# A minibinder's sheet against a bacterial PIN domain nuclease

A tryptophan on one of the target's helices offered a broad aromatic surface, and side chains from several of the binder's strands lay against it. The target was a bacterial PIN domain nuclease, and the binder a 94-residue minibinder. All structures were computed rather than measured, as was every verdict on whether binding rose, fell or held steady.

Target sequence: MIYLTDTNVLLGAVYRADARYSSVQVAVHKLWASGHELQTTFQNFAEFWNVSTRPANRNGFGNTSAQTDTSLRYIESLFPLLPDSPDVYPVWRQLVAKYKVLGVQVHDARLVAAMIAHNVKHILTFNVTDFQRYTDEGIEVVNPATV

Starting binder: MRRRRNLYRRASNKLVNTVDVTSDRGRTFTVYAMRRKVEGEEPIAKLAISLNGEMIGVYEFDPDEVDPESLRDPDRAKRVAREVLDNGFEDLIR

Backbone model:
């Protein structure tokens, strides 16, 4: 099975100071040992860079761009990208209309559209609530803490 | 040495084997031997290397350096992983 790895899992995979670090290490090892693949998207890498460089007092990690570059190279080595696909936009366009998606919710819908376009059925994320409505599209939402 | 990534093509990292390997420095690592395949490119062998339940790093081989399918043999996977650890990789971790 291929699991799409959400940004909050990428952050927990590399930053030991993140409260989710332990849970992510356990989940990644269990999924790999079972022969599953963990992949991600350009959207997730862009968000990773954003949160990594955001000041610590604003829910970021306060890293310099050089520190973030090192961390992202590490994450790139662990998680292959799902490539961009021309199928993502038409799927996303249907999703936002169908679910009446508002504001920043468009970004979660775009991630689900990438999953559908690539026939990826599982998403590994701590934001279970944000993805629950998309289970009707045939995706399964997996919390790293329950792996 | 790291290979340049092809971010426009579908890629996979499929598990071939899992072995435990003790380095010259006496630390025992769990090594996930993988076959990395990018659409339209030669497959390569890749090691994801873990110590005490923490993922430490990744080593990717040049094409034709190591046949990824040969790593299904645990003794070969251990020897290949041992060489990686003992020939400088352990110095590069963290």
């Amino acid at each position: 099975m291929i699991y799409l790895t959400d940004t909050n899992v990428l952050l927990g995979a590399v930053y030991r100071a993140d409260a989710r670090y332990s849970s992510v290490q356990v989940a990644v090892h269990k999924l790999w040992a079972s022969g599953h693949e963990l992949q991600t998207t350009f959207q997730n890498f862009a968000e990773f860079w954003n949160v990594s460089t955001r000041p610590a007092n604003r829910n970021g990690f306060g890293n310099t761009s050089a520190q973030t570059d090192t961390s992202l190279r590490y994450i790139e080595s662990l998680f292959p990208l799902l490539p961009d696909s021309p199928d993502v936009y038409p799927v996303w366009r249907q999703l936002v209309a169908k679910y009446k998606v508002l504001g920043v919710q468009v970004h979660d819908a775009r991630l689900v559209a990438a999953m559908i376009a690539h026939n990826v059925k599982h998403i590994l994320t701590f934001n279970v609530t944000d993805f629950q409505r998309y289970t009707d599209e045939g995706i399964e939402v997996v919390n790293p803490a329950t792996v | 040495m790291r290979r340049r990534r092809n971010l426009y093509r579908r890629a996979s990292n499929k598990l071939v084997n899992t072995v435990d390997v003790t380095s010259d420095r006496g630390r025992t690592f769990t090594v996930y031997a993988m076959r990395r395949k990018v659409e339209g490119e030669e497959p390569i062998a890749k090691l994801a290397i873990s110590l005490n339940g923490e993922m430490i790093g990744v080593y990717e081989f040049d094409p034709d350096e190591v046949d990824p399918e040969s790593l299904r043999d645990p003794d070969r996977a251990k020897r290949v992983a041992r060489e990686v650890l003992d020939n400088g990789f352990e110095d590069l971790i963290r």

Each design was built on the best one so far, called the template, and compared with it.

## The strands and the outlying positions

As for E54S, V58D and R94K, the binder ended up with weaker predicted binding. On its fourth strand, Glu54 had formed a salt bridge with target Arg16 and both hydrogen-bonded to and packed against Tyr21, whereas serine hardly reached either. Asp58 hydrogen-bonded to target Ser77 but put a charge beside Leu78, and Lys94 made no lasting contact. The lost salt bridge was a plausible cost, though not an isolated one.

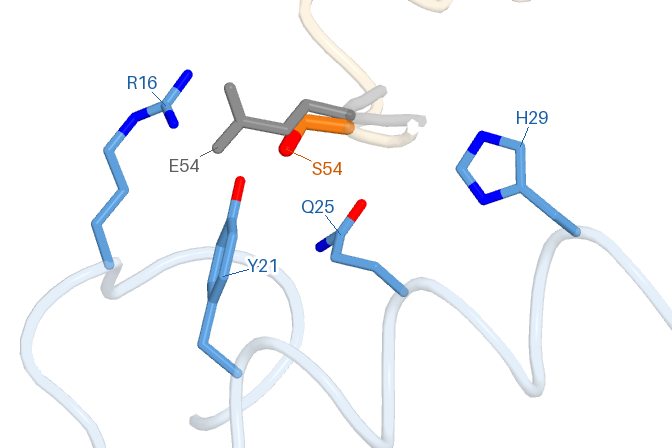
E54S near target Arg16, Tyr21, Gln25 and His29, with the old side chain gray, the new one orange and target residues blue. Only one of the repeated predictions is pictured each time, with dashes for its possible hydrogen bonds; the discussion ignores those that don't recur across predictions.

Introducing L7Y, N13L and A48V raised the predicted affinity. Tyr7, in a loop, rested on target Leu81 as leucine had. On the first strand, Leu13 gave up a backbone hydrogen bond to target Glu37 but added Leu78 to its packing on Pro80. On the third, Val48 also reached Leu78 while keeping Trp32. Fuller burial of that target leucine probably helped, and this design became the template.

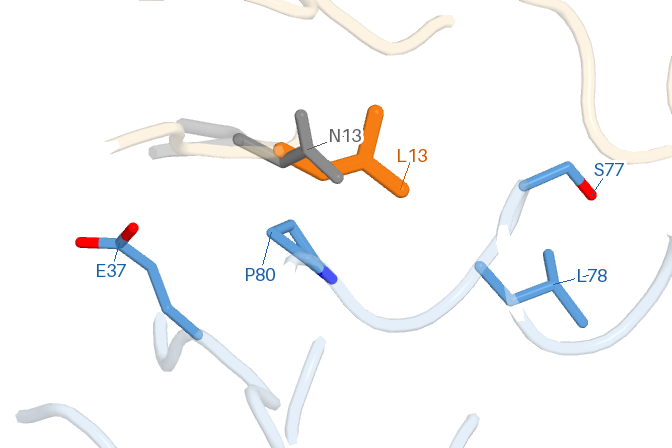
N13L beside target Glu37, Ser77, Leu78 and Pro80.

R36S with L92E registered as probably tighter than the template. Neither the second-strand position 36 nor the loop position 92 held a steady target contact before or after, so their own contacts did not explain the gain. Elsewhere, binder Arg94 picked up target Val14 and Val58 regained Ser77. Both replacements were carried forward.

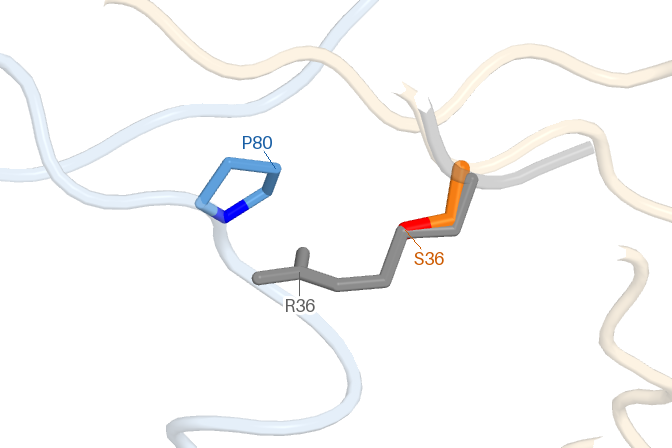
R36S, shown with target Pro80.

## The polar edge and the helical face

With R5K, G53T and E54K engineered in, the target was predicted to find the binder a looser partner. Loop positions 5 and 53 only grazed the target in either form. Lys54 still lay against target Tyr21, but lost the hydrogen bond to it and the salt bridge to Arg16. A positive charge probably sat poorly near that arginine.

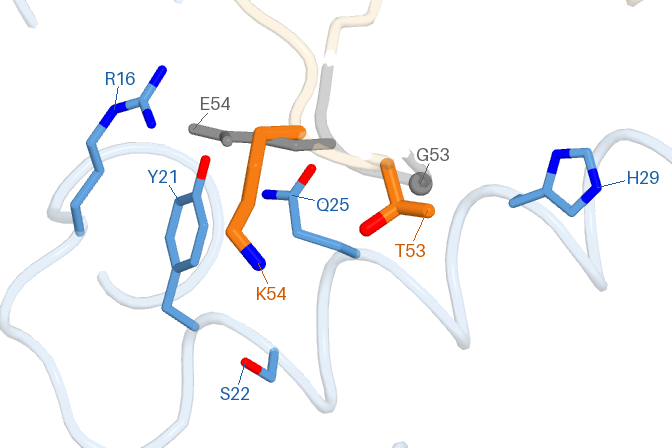
E54K and G53T near target Arg16, Tyr21, Gln25 and His29.

As for R5F, L13V and I56F, modelled binding ended up far weaker. Phe5 gained packing on target Glu76 and Leu81, but the shorter Val13 touched Pro80 without reaching Leu78, and Phe56 found no stable partner. Binder Ser50 and Glu54 also lost their hydrogen bonds to target His29 and Tyr21, suggesting a disturbance beyond the replaced positions.

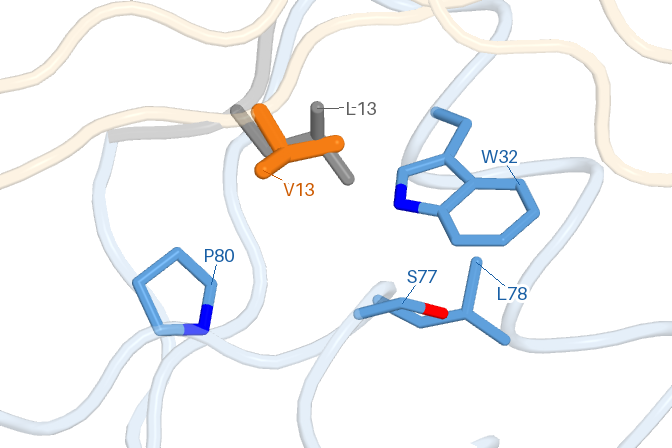
L13V beside target Trp32, Ser77, Leu78 and Pro80.

Introducing R10K, L15I and Y32F left the predicted affinity about the same. Lys10 let go of target Leu82, and Ile15 moved from Trp32 to Gly35. On the binder's second strand, Phe32 covered target His29 as tyrosine had and added Trp32 and Ala33, so the hydroxyl appeared dispensable. The template stayed as it was.

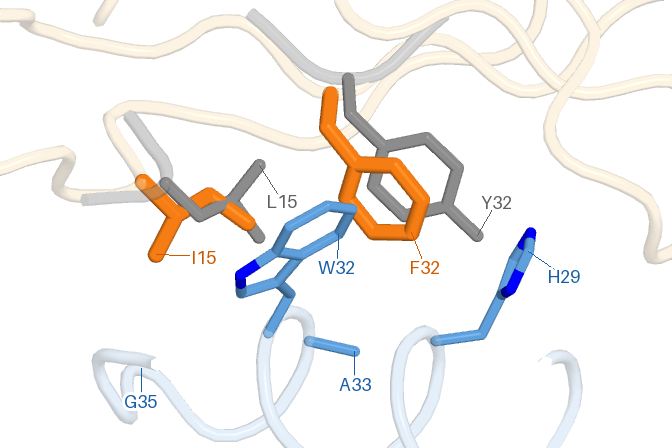
Y32F and L15I against target His29, Trp32, Ala33 and Gly35.

R10S, A11L and E54Q came out as probably much looser than the template. Ser10 lost the arginine's packing on target Leu82, while Leu11 kept the backbone hydrogen bond to Gln39 and added contact with Pro80. Gln54 still packed on target Tyr21, but offered Arg16 only a neutral hydrogen bond. The losses at either 10 or 54 could have contributed.

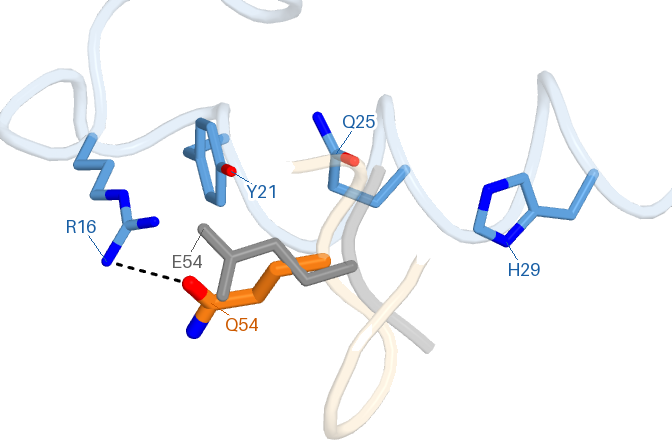
E54Q near target Arg16, Tyr21, Gln25 and His29.

Once T18I, D20T and D24R were built in, the target had a tighter partner, by prediction. None of these positions had made steady contact, and only Ile18, on the first strand, now did, packing on target Ala33. Binder Leu15 joined it there, although Met55 lost a backbone hydrogen bond to target Tyr74. Nonpolar cover for the alanine may have helped, as may the shift in charge. This design became the template.

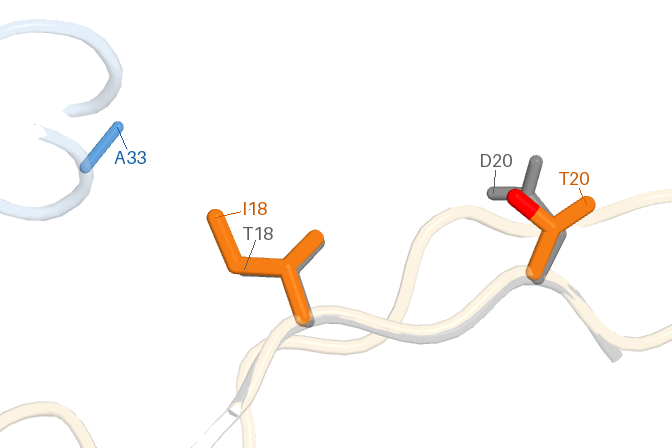
T18I and D20T, shown with target Ala33.

As for S50A and E54L, the binder was computed to bind more weakly. On its third strand, Ser50 had hydrogen-bonded to and packed on target His29, and alanine did neither. Leu54 lay against target Tyr21 and Gln25 but could not pair with Arg16. The binder's contacts with Ala33 also lapsed. Nonpolar side chains seemed a poor trade along this polar edge.

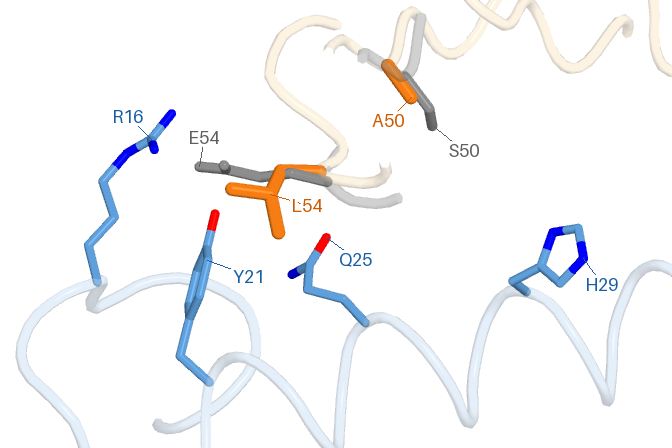
E54L and S50A near target Arg16, Tyr21, Gln25 and His29.

## Around target Leu78, Pro80 and the adjoining loop

Introducing R10F, K46E and E54Q lowered the expected affinity. Phe10 packed on target Leu82 and Pro83 just as arginine had. Lys46, on the third strand, had donated a hydrogen bond to the backbone of target Ser77, which glutamate could not do, and Gln54 again lacked the salt bridge to Arg16. The polar losses were the likelier cause.

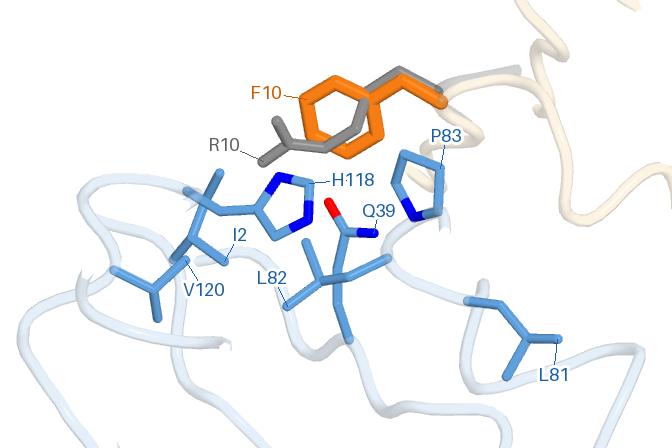
R10F among target residues including Gln39, Leu82, Pro83 and His118.

Y7L, L13N and V48M were flagged as probably looser than the template. Leu7 left target Leu81 and made a backbone hydrogen bond with Asp84, while Met48 preserved valine's packing on Trp32 and Leu78. Asn13 kept target Pro80 but hydrogen-bonded to the backbone of Leu78 instead of packing on it, an exchange that may have been unfavorable.

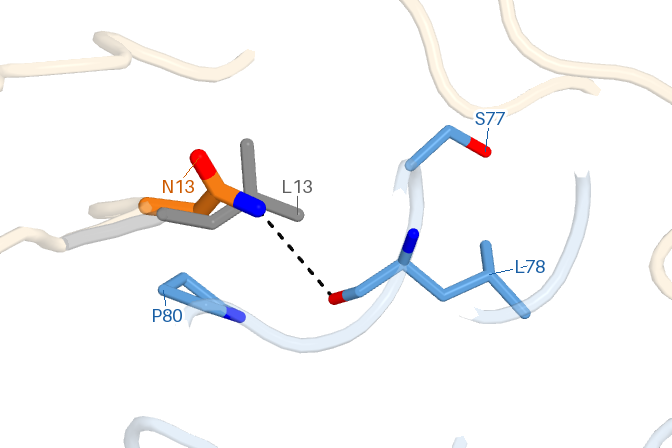
L13N beside target Ser77, Leu78 and Pro80.

With L13K, S50N and G57E installed, the target was predicted to find the binder a far looser partner. Lys13 turned from target Leu78 toward the backbone of Glu76 and Ser77, Asn50 swapped His29 for Tyr74, and Glu57 made no steady contact. The binder shifted on the target, losing its hold on Ala33 and the hydrogen bond from Lys46. The new polar contacts apparently did not compensate.

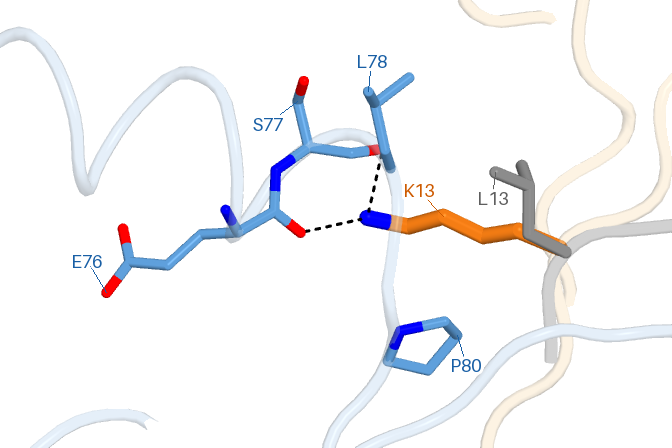
L13K beside target Glu76, Ser77, Leu78 and Pro80.

As for Y8I, K14Y and M34A, predicted binding fell steeply. Ile8, in a loop, gained packing on target Pro83, but Tyr14 lost the lysine's contact with Glu37. On the second strand, Ala34 no longer reached target Trp32, where methionine had rested. Uncovering part of that ring was a plausible cost, though it could not be separated from the other replacements.

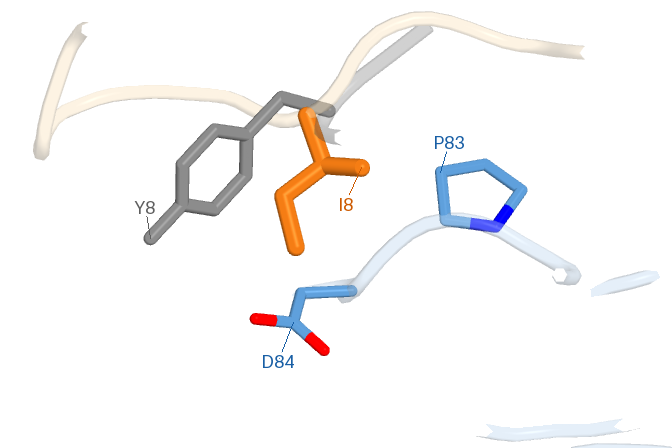
Y8I beside target Pro83 and Asp84.

Introducing Y7Q, L13Q and Y32I reduced the modelled affinity. Gln7 traded target Leu81 for a backbone hydrogen bond with Asp84. Gln13 hydrogen-bonded to target Glu37 and the Leu78 backbone, but did not pack on Leu78. Binder Ile32 kept target Trp32 and lost His29. Once more, hydrogen bonds seemed not to make up for lost packing.

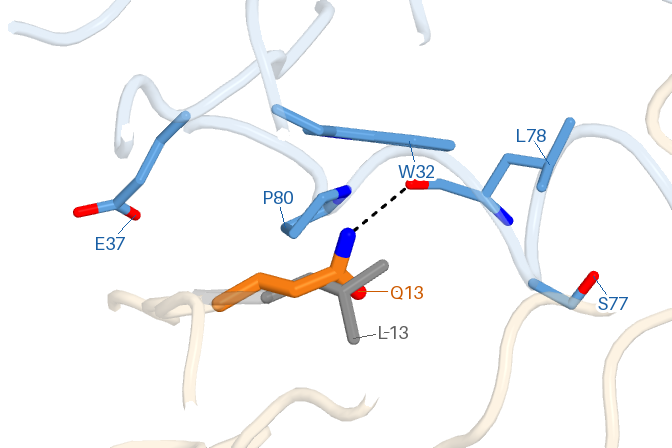
L13Q among target Trp32, Glu37, Ser77, Leu78 and Pro80.

L13E, K14N and Y32H registered as probably looser than the template. Glu13 kept target Pro80 and made a backbone hydrogen bond to Glu37, but lost Leu78. Asn14 hydrogen-bonded to target Glu37, and binder His32 retained the tyrosine's contacts with His29 and Trp32. Adding an acid and removing a lysine near Glu37 may have compounded the lost packing.

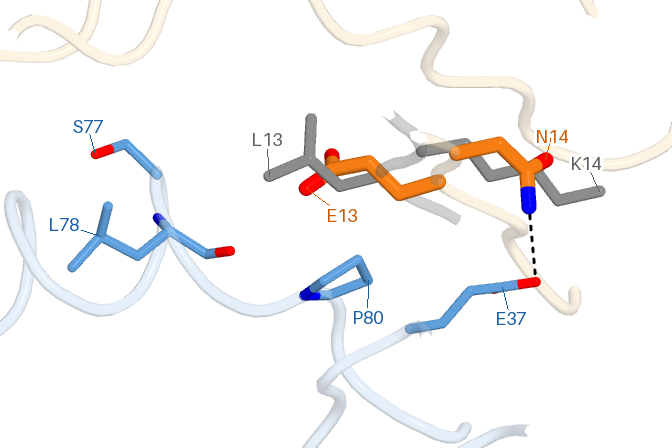
L13E and K14N beside target Glu37, Ser77, Leu78 and Pro80.

## What the target favored

The best design carried L7Y, N13L, T18I, D20T, D24R, R36S, A48V and L92E. It was predicted to bind far better than the starting binder, with a confidently modelled interface.

Final binder: MRRRRNYYRRASLKLVNIVTVTSRRGRTFTVYAMRSKVEGEEPIAKLVISLNGEMIGVYEFDPDEVDPESLRDPDRAKRVAREVLDNGFEDEIR

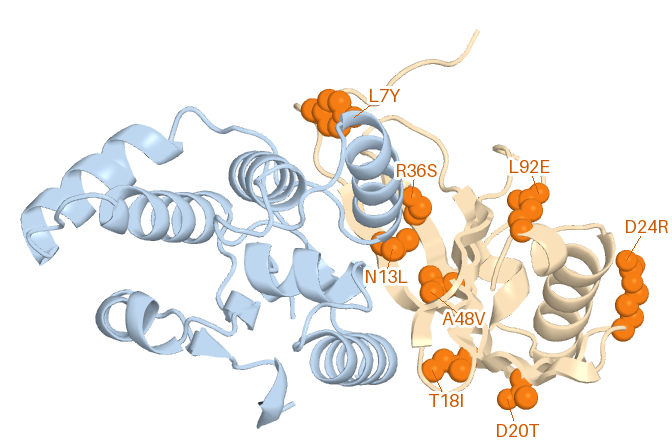
The whole final complex, with the target pale blue, the binder pale orange and side chains that differ from the start as orange spheres.

Because replacements always came in groups, each positional preference was an inference. The predictions favored nonpolar cover over target Trp32, Leu78 and Pro80, supplied by binder Leu13, Met34, Val48, Met55 and Val58. Every design that replaced Leu13, whether with valine or a polar residue, lost its packing on Leu78 and fared worse. Binder position 32 suited tyrosine or phenylalanine against target His29 and Trp32, while Leu15 and Ile18 covered Ala33, and Tyr7 and Arg10 lay along the target loop from Leu81 to Pro83.

Around that core, the predictions favored an acid at binder position 54 for target Arg16 and Tyr21, a small hydroxyl at 50 for His29, and lysines at 46 and 14 for the Ser77 backbone and Glu37. They argued against neutralizing or reversing the charge of Glu54, shrinking Met34, or giving up packing on target Leu78 for extra hydrogen bonds.